Interviewer: The target is a gamma-glutamylcyclotransferase family protein from Planctomycetia.

Target sequence: MASAITLLFVYGTLKRGGRNYPRIADQEFVAEVATAARYRVVDLGPYPGLIRDAVNGLAVHGELFAVDARGLAELDEFEDVPNLFVRDLVEIPGYESVWAYYTNVPAPAGARTGDRWPLAGGSGRDS

Starting nanobody, numbered sequentially: EVQLVESGGGLVQAGGSLRLSCVASGITVSTSYLAWYRQPPGNERDWVATIVYNKTFYADSVKGRFTVSRDNAKNTLYLQMNSLEPEDTATYYCWDGFNNIWGQGTLVTVSS

The two are predicted to dock like this:
Amino acid sequence: MASAITLLFVYGTLKRGGRNYPRIADQEFVAEVATAARYRVVDLGPYPGLIRDAVNGLAVHGELFAVDARGLAELDEFEDVPNLFVRDLVEIPGYESVWAYYTNVPAPAGARTGDRWPLAGGSGRDS
Amino acid sequence: EVQLVESGGGLVQAGGSLRLSCVASGITVSTSYLAWYRQPPGNERDWVATIVYNKTFYADSVKGRFTVSRDNAKNTLYLQMNSLEPEDTATYYCWDGFNNIWGQGTLVTVSS
């Protein structure tokens, strides 16, 4: 029985070499990619989040995985969807219908942002 | 109006313990997104611990030594700090994430 495949862009601790990579390691790595320049990675404290920034956005660097329905359900639970994160479309040049986890809680005022995790000059090295 | 008031800071010897309190008004701590941050002298504010919904998170540098908790009856967030080290010296701030409000801070000094 074939299951649906979702293209998922990961930018934080789920990336290969990240501390939570084991959560996605059974899914297919597709490519290293960057988003359109409409986003930012934000330091939420415990982990990074993704936010939209249409005016001053960056091309966020990350990795693309092909994830089956079971894997996606497990990742949604891990990301505490919809409380901490929501999954929605992200624009990745060269790919259609790519999904990402966006933060669904506010970042602290003055939180550091950037185009990749870990952030340049970041205080925490948790990937 | 949301207000957060920290207390419990002071001078303590290395290896000691302190409990910080953050008394909230204008929010209900049981349903809030709350965190502790600290700012060492001359340095940037660093994340320490978060409690959001029913999940807790800790910075690696404090994991196993610090515990965040709530007392809903007193509408108060706590930070229990054990096995304190001189590197824990900082002003500690409580933060309400949904309203983006900071407390005034409470100074913790850990002497060697």
């Amino acid at each position: 029985m074939a299951s649906a495949i979702t293209l998922l862009f990961v930018y934080g601790t789920l990336k290969r070499g990240g501390r939570n990579y084991p959560r996605i390691a059974d899914q297919e790595f597709v490519a290293e990619v960057a988003t359109a320049a409409r986003y930012r990675v934000v330091d939420l404290g415990p982990y990074p989040g993704l936010i939209r920034d249409a005016v001053n956005g960056l091309a966020v660097h990350g990795e693309l995985f092909a994830v089956d329905a079971r894997g996606l359900a497990e990742l949604d639970e891990f990301e505490d969807v919809p409380n901490l994160f929501v999954r929605d479309l992200v624009e990745i040049p060269g790919y259609e219908s790519v999904w990402a986890y966006y933060t669904n809680v506010p970042a602290p005022a003055g939180a550091r942002t950037g185009d990749r995790w870990p952030l340049a000059g970041g205080s925490g090295r948790d990937s | 109006e949301v207000q957060l008031v920290e207390s419990g800071g002071g001078l303590v010897q290395a290896g000691g313990s302190l409990r910080l309190s953050c008394v909230a008004s204008g929010i209900t701590v049981s349903t809030s997104y709350l965190a502790w941050y600290r700012q060492p002298p001359g340095n940037e504010r660093d994340w320490v611990a978060t409690i959001v919904y029913n999940k807790t998170f800790y910075a690696d540098s404090v994991k196993g030594r610090f515990t965040v908790s709530r007392d809903n009856a007193k509408n108060t967030l706590y930070l229990q700090m054990n096995s304190l080290e001189p590197e824990d010296t900082a002003t500690y701030y409580c933060w309400d994430g949904f309203n983006n409000i900071w407390g005034q801070g409470t100074l913790v000094t850990v002497s060697s």

Designer: All structures and binding effects here are computed, not measured.

Interviewer: Tell me what Y33L/T50A does to affinity. The binder's Tyr33, in CDR1, rests on target Val105, and its Thr50, in CDR2, grazes target Pro46.

Designer: It lowers predicted affinity sharply, and the mutant has no reliable placement on the target. Both side chains shrink and lose a hydroxyl, but neither swap can be blamed individually.

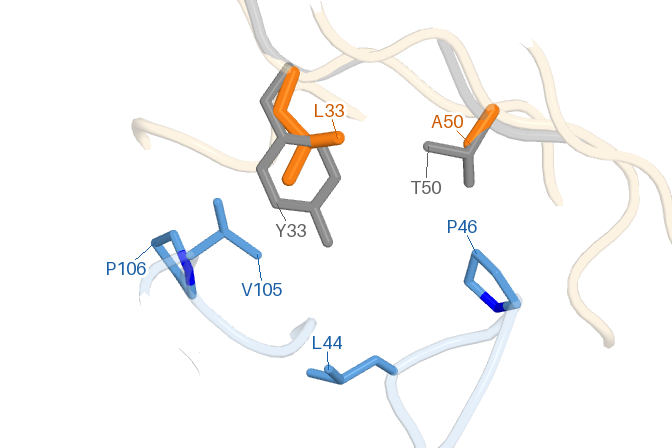
Y33L/T50A overlaid on the parent pose near target Pro46 and Val105, with old side chains gray, new ones orange and target residues blue. Here and below, any dashes link polar atoms that lie close in one sampled model; the text goes by what most predictions agree on, which may be fewer bonds.

Interviewer: True or false: Y33D, replacing that ring against target Val105, would cost the binder some binding.

Designer: True, much of the predicted binding is lost, and the docking becomes uncertain. A short, charged aspartate is probably a poor partner for a nonpolar valine.

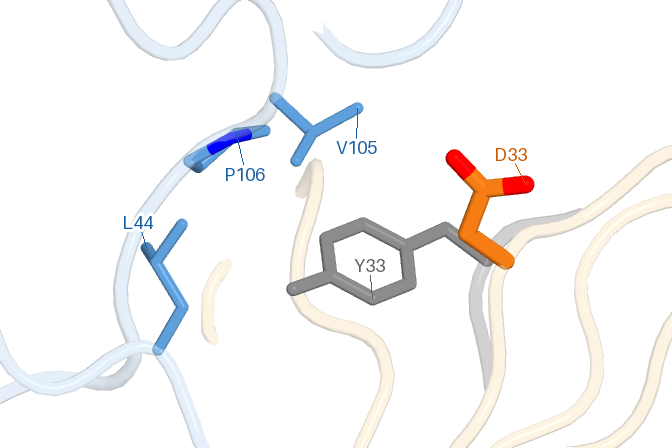
Y33D overlaid on the parent pose near target Val105 and Pro106.

Interviewer: The binder's Phe98, in CDR3, also leans on target Val105. Would you expect F98I to loosen the hold?

Designer: Yes, the modelled hold loosens greatly, with no dependable pose. Isoleucine is still hydrophobic, so the ring's shape or reach may be what matters.

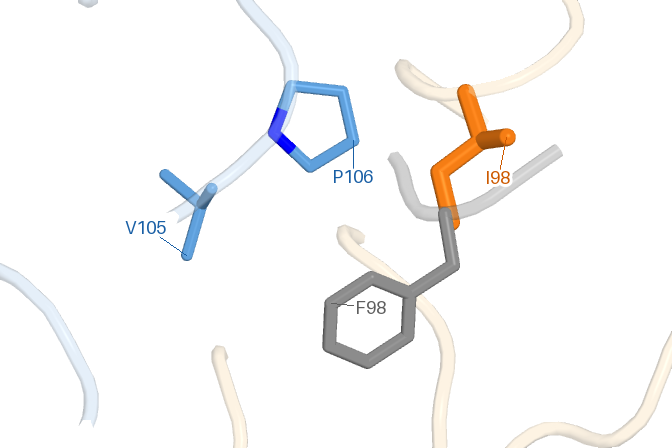
F98I with target Val105 and Pro106.

Interviewer: Does the binder bind better with T50S, where its threonine brushes target Pro46?

Designer: No, it's predicted to bind far worse, and its position is unresolved. So faint a contact hardly explains that. Serine keeps the hydroxyl but drops a methyl, which might help support neighbouring binder side chains.

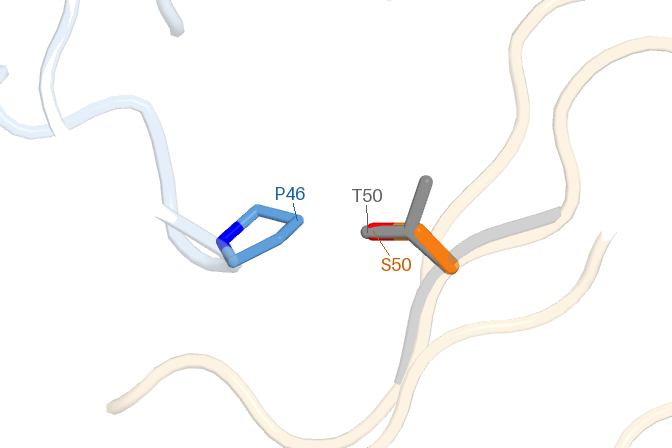
T50S overlaid on the parent pose near target Pro46.

Interviewer: Suppose Y33E/F57H were introduced. Binder Tyr33 meets target Val105, while Phe57, in CDR2, lies against target Pro46 and Tyr47. What would happen?

Designer: Binding is expected to weaken drastically, with no clear arrangement of the complex. Both swaps bring more polar groups to largely nonpolar contacts, and either could be responsible.

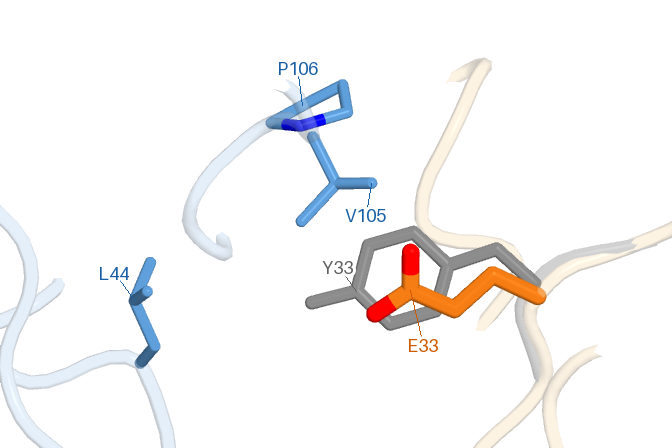
Y33E overlaid on the parent pose near target Val105 and Pro106.

Interviewer: Tell me what G97H does to affinity. This glycine in the binder's CDR3 only just reaches target Pro106.

Designer: Computed affinity falls steeply, and no trustworthy pose emerges. There may be no room for a side chain, or the loop may need a backbone shape that glycine allows.

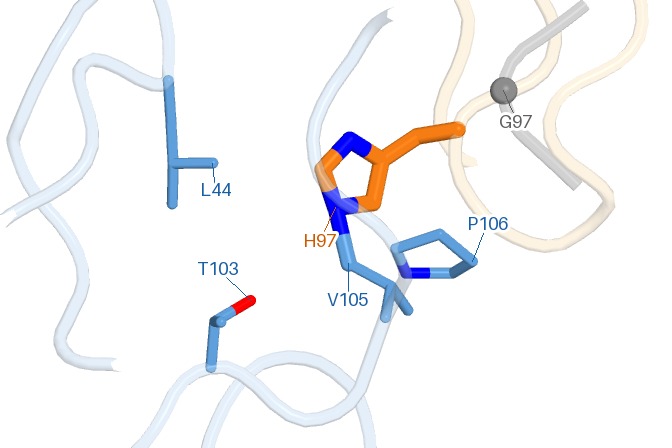
G97H with target Leu44, Val105 and Pro106.

Interviewer: True or false: K55E/W95N would cost binding. The binder's Lys55, in CDR2, has no steady partner, and its Trp95, in CDR3, sits against target Pro108.

Designer: True, the predicted loss is large, and the placement is uncertain. Losing a broad ring against proline could hurt, as could putting a negative charge near target Asp80. This mutant can't separate the two.

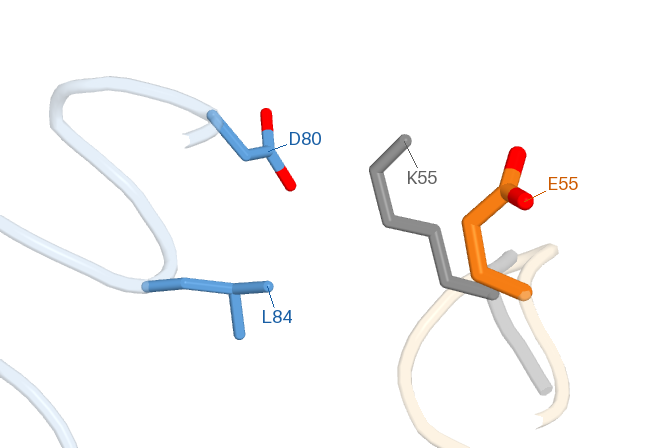
K55E overlaid on the parent pose near target Asp80 and Leu84.

Interviewer: Would you expect F98L to loosen the hold, with leucine replacing the binder's ring on target Val105?

Designer: Yes, it loosens in the prediction, though less than with isoleucine. The pose is again doubtful. Neither aliphatic side chain seems able to stand in for a flat ring.

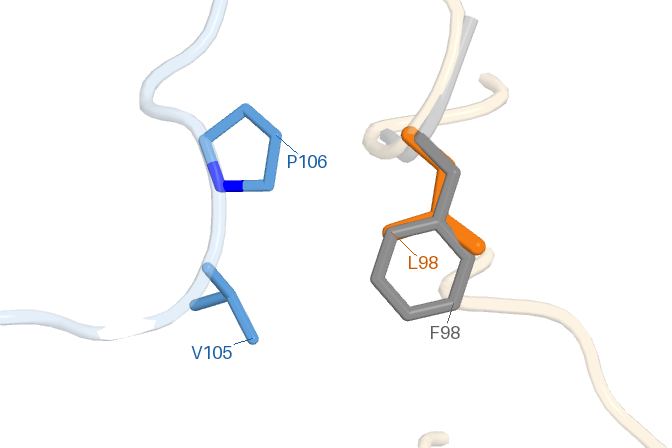
F98L overlaid on the parent pose near target Val105 and Pro106.

Interviewer: Does the binder bind better with F57Y? Its phenylalanine contacts target Pro46 and Tyr47.

Designer: No, modelled binding is much worse, without a settled pose. Only a hydroxyl is added, so perhaps the ring's tip has no space, or no partner for a polar group.

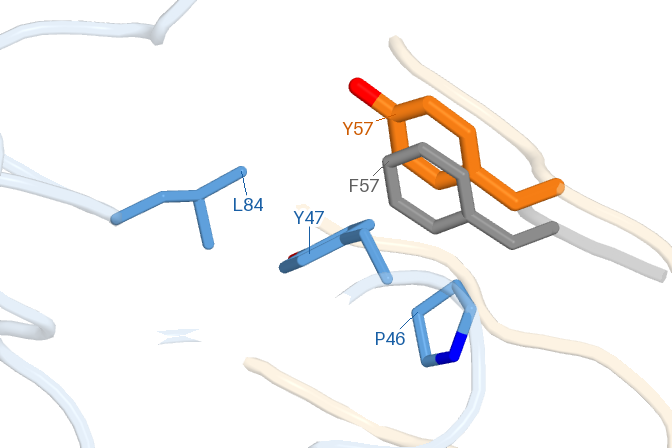
F57Y with target Pro46, Tyr47 and Leu84.

Interviewer: Suppose T50D were introduced, at the binder's light contact with target Pro46. What would happen?

Designer: Predicted binding weakens severely, and the binder can't be placed with confidence. Burying a charge may be costly, but neutral serine also fared badly, which suggests threonine's branched shape matters.

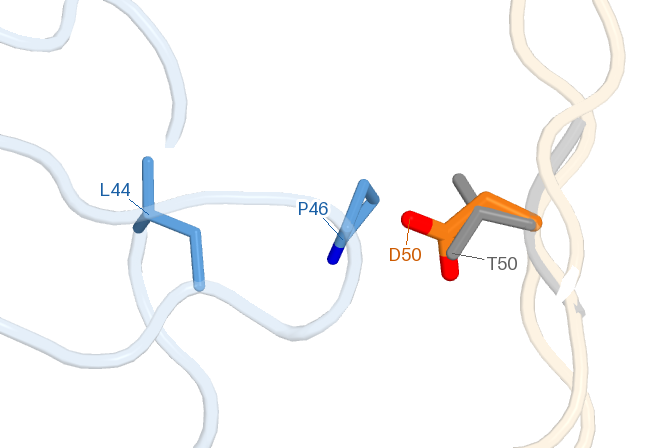
T50D overlaid on the parent pose near target Leu44 and Pro46.

Interviewer: Tell me what Y33W does to affinity, exchanging the binder's tyrosine on target Val105 for another aromatic.

Designer: It lowers computed affinity a great deal and leaves the docking unresolved. Aromatic character alone appears insufficient: tryptophan is bulkier and lacks tyrosine's hydroxyl.

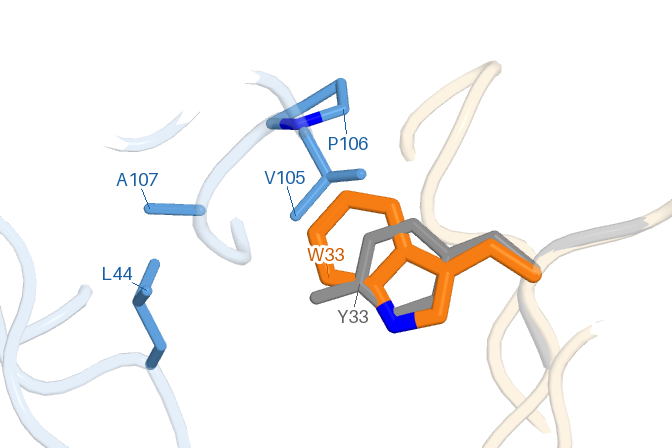
Y33W overlaid on the parent pose near target Val105, Pro106 and Ala107.

Interviewer: True or false: G97N, at the binder glycine skimming target Pro106, would cost binding.

Designer: True, a heavy loss is predicted, with no reliable complex. Asparagine often tolerates glycine-like backbone angles, so crowding is plausible, though the contacts don't settle it.

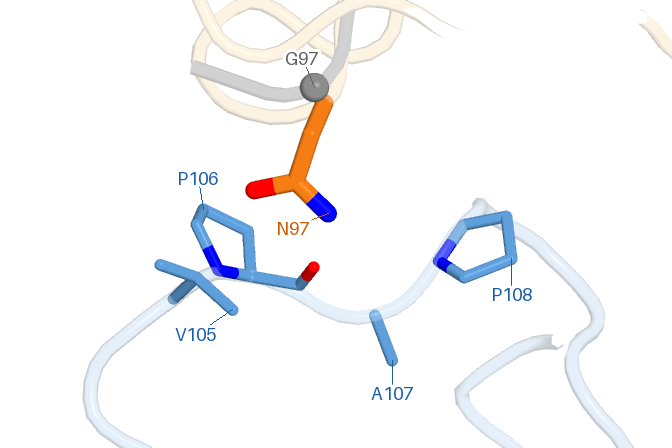
G97N overlaid on the parent pose near target Pro106 and Pro108.

Interviewer: Would you expect Y33V to loosen the hold, putting a binder valine where tyrosine meets target Val105?

Designer: Yes, the predicted hold loosens, though less than with aspartate or tryptophan, and the pose is uncertain. Valine may avoid their charge or bulk while still lacking tyrosine's reach.

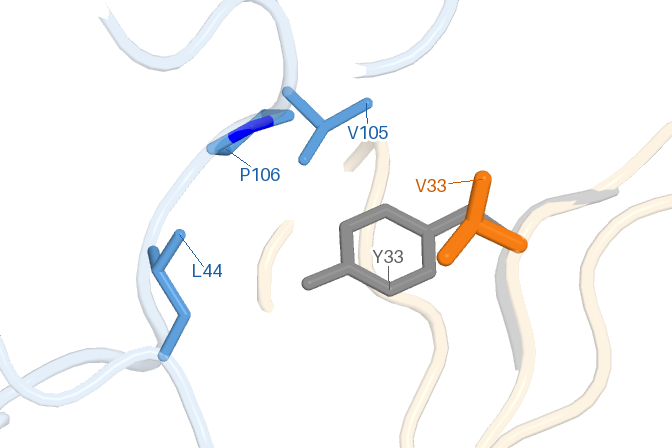
Y33V overlaid on the parent pose near target Val105 and Pro106.

Interviewer: Does the binder bind better with N54G? Its Asn54, in CDR2, makes no lasting contact with the target.

Designer: Yes, it's predicted to bind better, and this mutant becomes the parent sequence. The glycine makes no steady contact either, but neighbouring binder Lys55 gains a salt bridge to target Asp80. Glycine may let the loop turn in a way that brings those charges together.

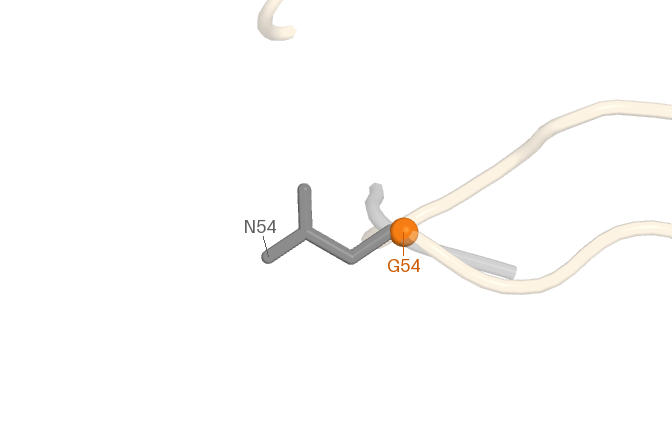
N54G, with no target residue close enough to draw.

Interviewer: Suppose T28D/T56I were added. Neither binder threonine, in CDR1 and CDR2 respectively, consistently touches the target. What would happen?

Designer: Binding is expected to improve, and both swaps join N54G in the parent sequence. Neither new residue finds a steady partner, so the contacts don't explain the gain, and I can't say which swap supplies it.

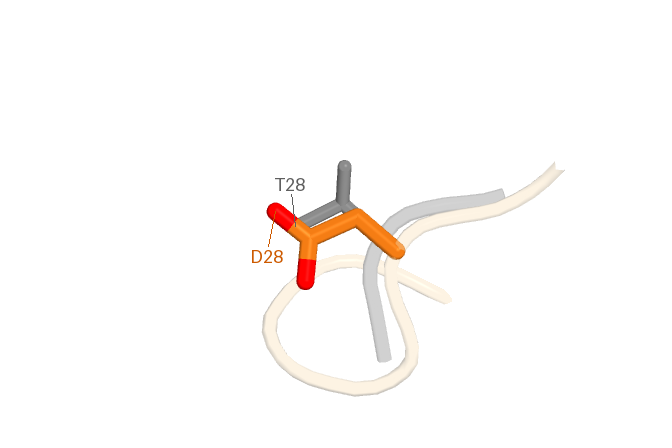
T28D, with no target residue close enough to draw.

Interviewer: Tell me what Y33V/F57L does to affinity. In the current parent sequence, Tyr33 lies against target Val105 and Pro106 and hydrogen-bonds to the Pro106 backbone. Binder Phe57 still meets target Pro46 and Tyr47.

Designer: Predicted affinity drops sharply, and no convincing pose remains. Valine can't make that side-chain hydrogen bond, and leucine removes another ring. Y33V alone was unfavorable in an earlier parent, so the share due to F57L is unclear.

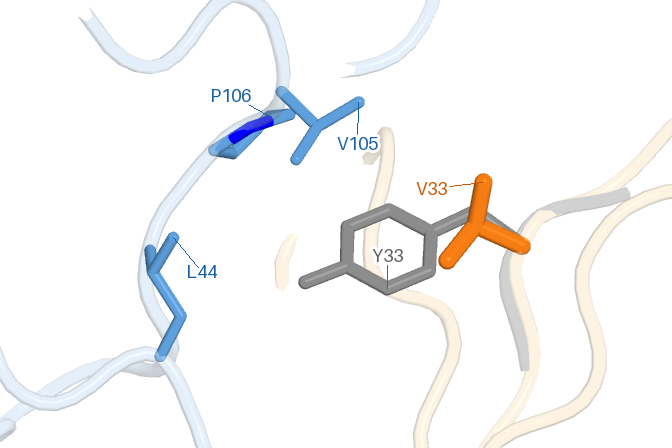
Y33V overlaid on the parent pose near target Val105 and Pro106.

Interviewer: True or false: N100D would cost binding. The binder's Asn100, in CDR3, makes glancing contact with target Ala109.

Designer: False; it gains a great deal of predicted binding and joins the parent sequence. Binder Asp100 settles against target Pro108 and Ala109 and hydrogen-bonds to the Ala109 backbone. A carboxylate is a strong acceptor for a backbone NH, which probably helps anchor this end of the target loop.

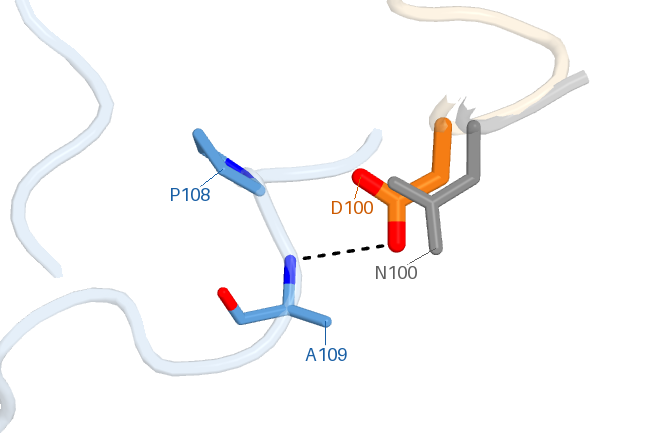
N100D with target Pro108 and Ala109.

Interviewer: Would you expect F98Y to loosen the hold? The binder's Phe98 now rests on target Pro106.

Designer: Yes, the modelled hold loosens greatly, so phenylalanine stays. The new tyrosine touches target Pro106 and Ala107, but the pose shifts. Binder Tyr33 loses its contacts with target Val105 and Pro106, hydrogen bond included. It instead meets target Pro108 and bonds to the backbone of target Leu44, while binder Val52 picks up target Tyr47. Accommodating the extra hydroxyl seems to force a poorer arrangement despite those new contacts.

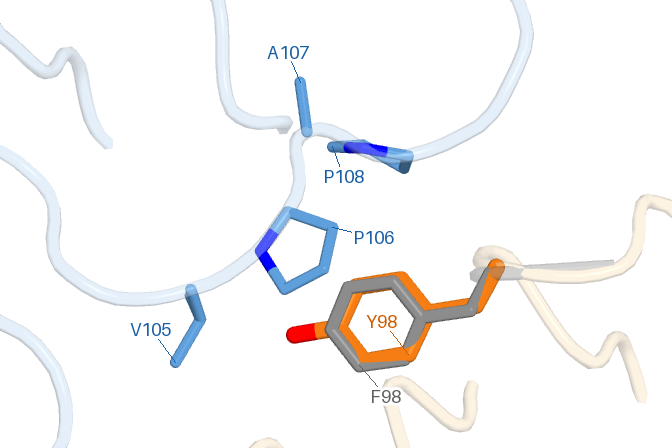
F98Y near target Pro106 and Ala107, with the parent binder overlaid on the new pose.

Interviewer: Which design comes out best overall?

Designer: The one carrying T28D/N54G/T56I/N100D. It's predicted to bind far better than the starting nanobody, with a confidently modelled interface.

Its sequence: EVQLVESGGGLVQAGGSLRLSCVASGIDVSTSYLAWYRQPPGNERDWVATIVYGKIFYADSVKGRFTVSRDNAKNTLYLQMNSLEPEDTATYYCWDGFNDIWGQGTLVTVSS

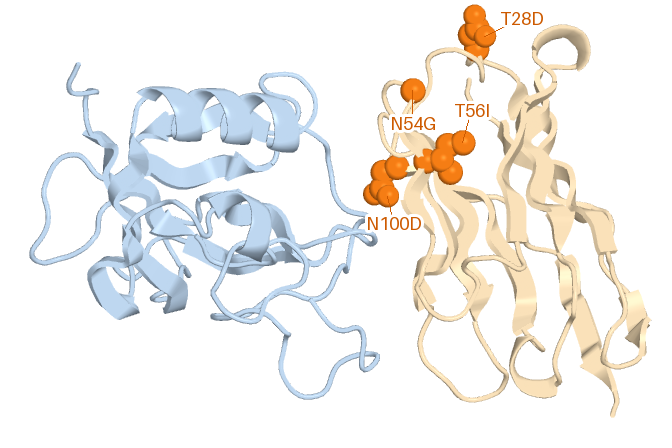
The final complex, with the target pale blue, the binder pale orange and side chains that differ from the start as orange spheres.

Interviewer: What does this target want from a binder?

Designer: The predictions favor aromatic side chains fitted closely to its proline-containing loops. Along the target stretch from Val105 to Ala109, that means binder Tyr33 for packing and a backbone hydrogen bond, Phe98 on Pro106, and Trp95 and Trp102 on Pro108. Binder Asp100 adds a hydrogen-bond acceptor at target Ala109.

Around target Pro46, the binder presents Trp47, Thr50 and Phe57. Binder Val52 and Tyr53 cover target Leu84. Binder Lys55 remains against target Asp80, though as a packing contact in the final model, and binder Asp60 forms a salt bridge with target Arg19, despite binder Lys63 placing a like charge nearby. Several of these positions were never varied, so their importance is inferred from the structure.

The predictions argue against resizing Tyr33 or making it acidic, adding a hydroxyl to Phe57 or Phe98, making Phe98 aliphatic, replacing Thr50, or giving Gly97 a side chain. They favor preserving that core, with glycine at binder position 54, aspartate at 100, and Asp28 and Ile56 kept as a pair.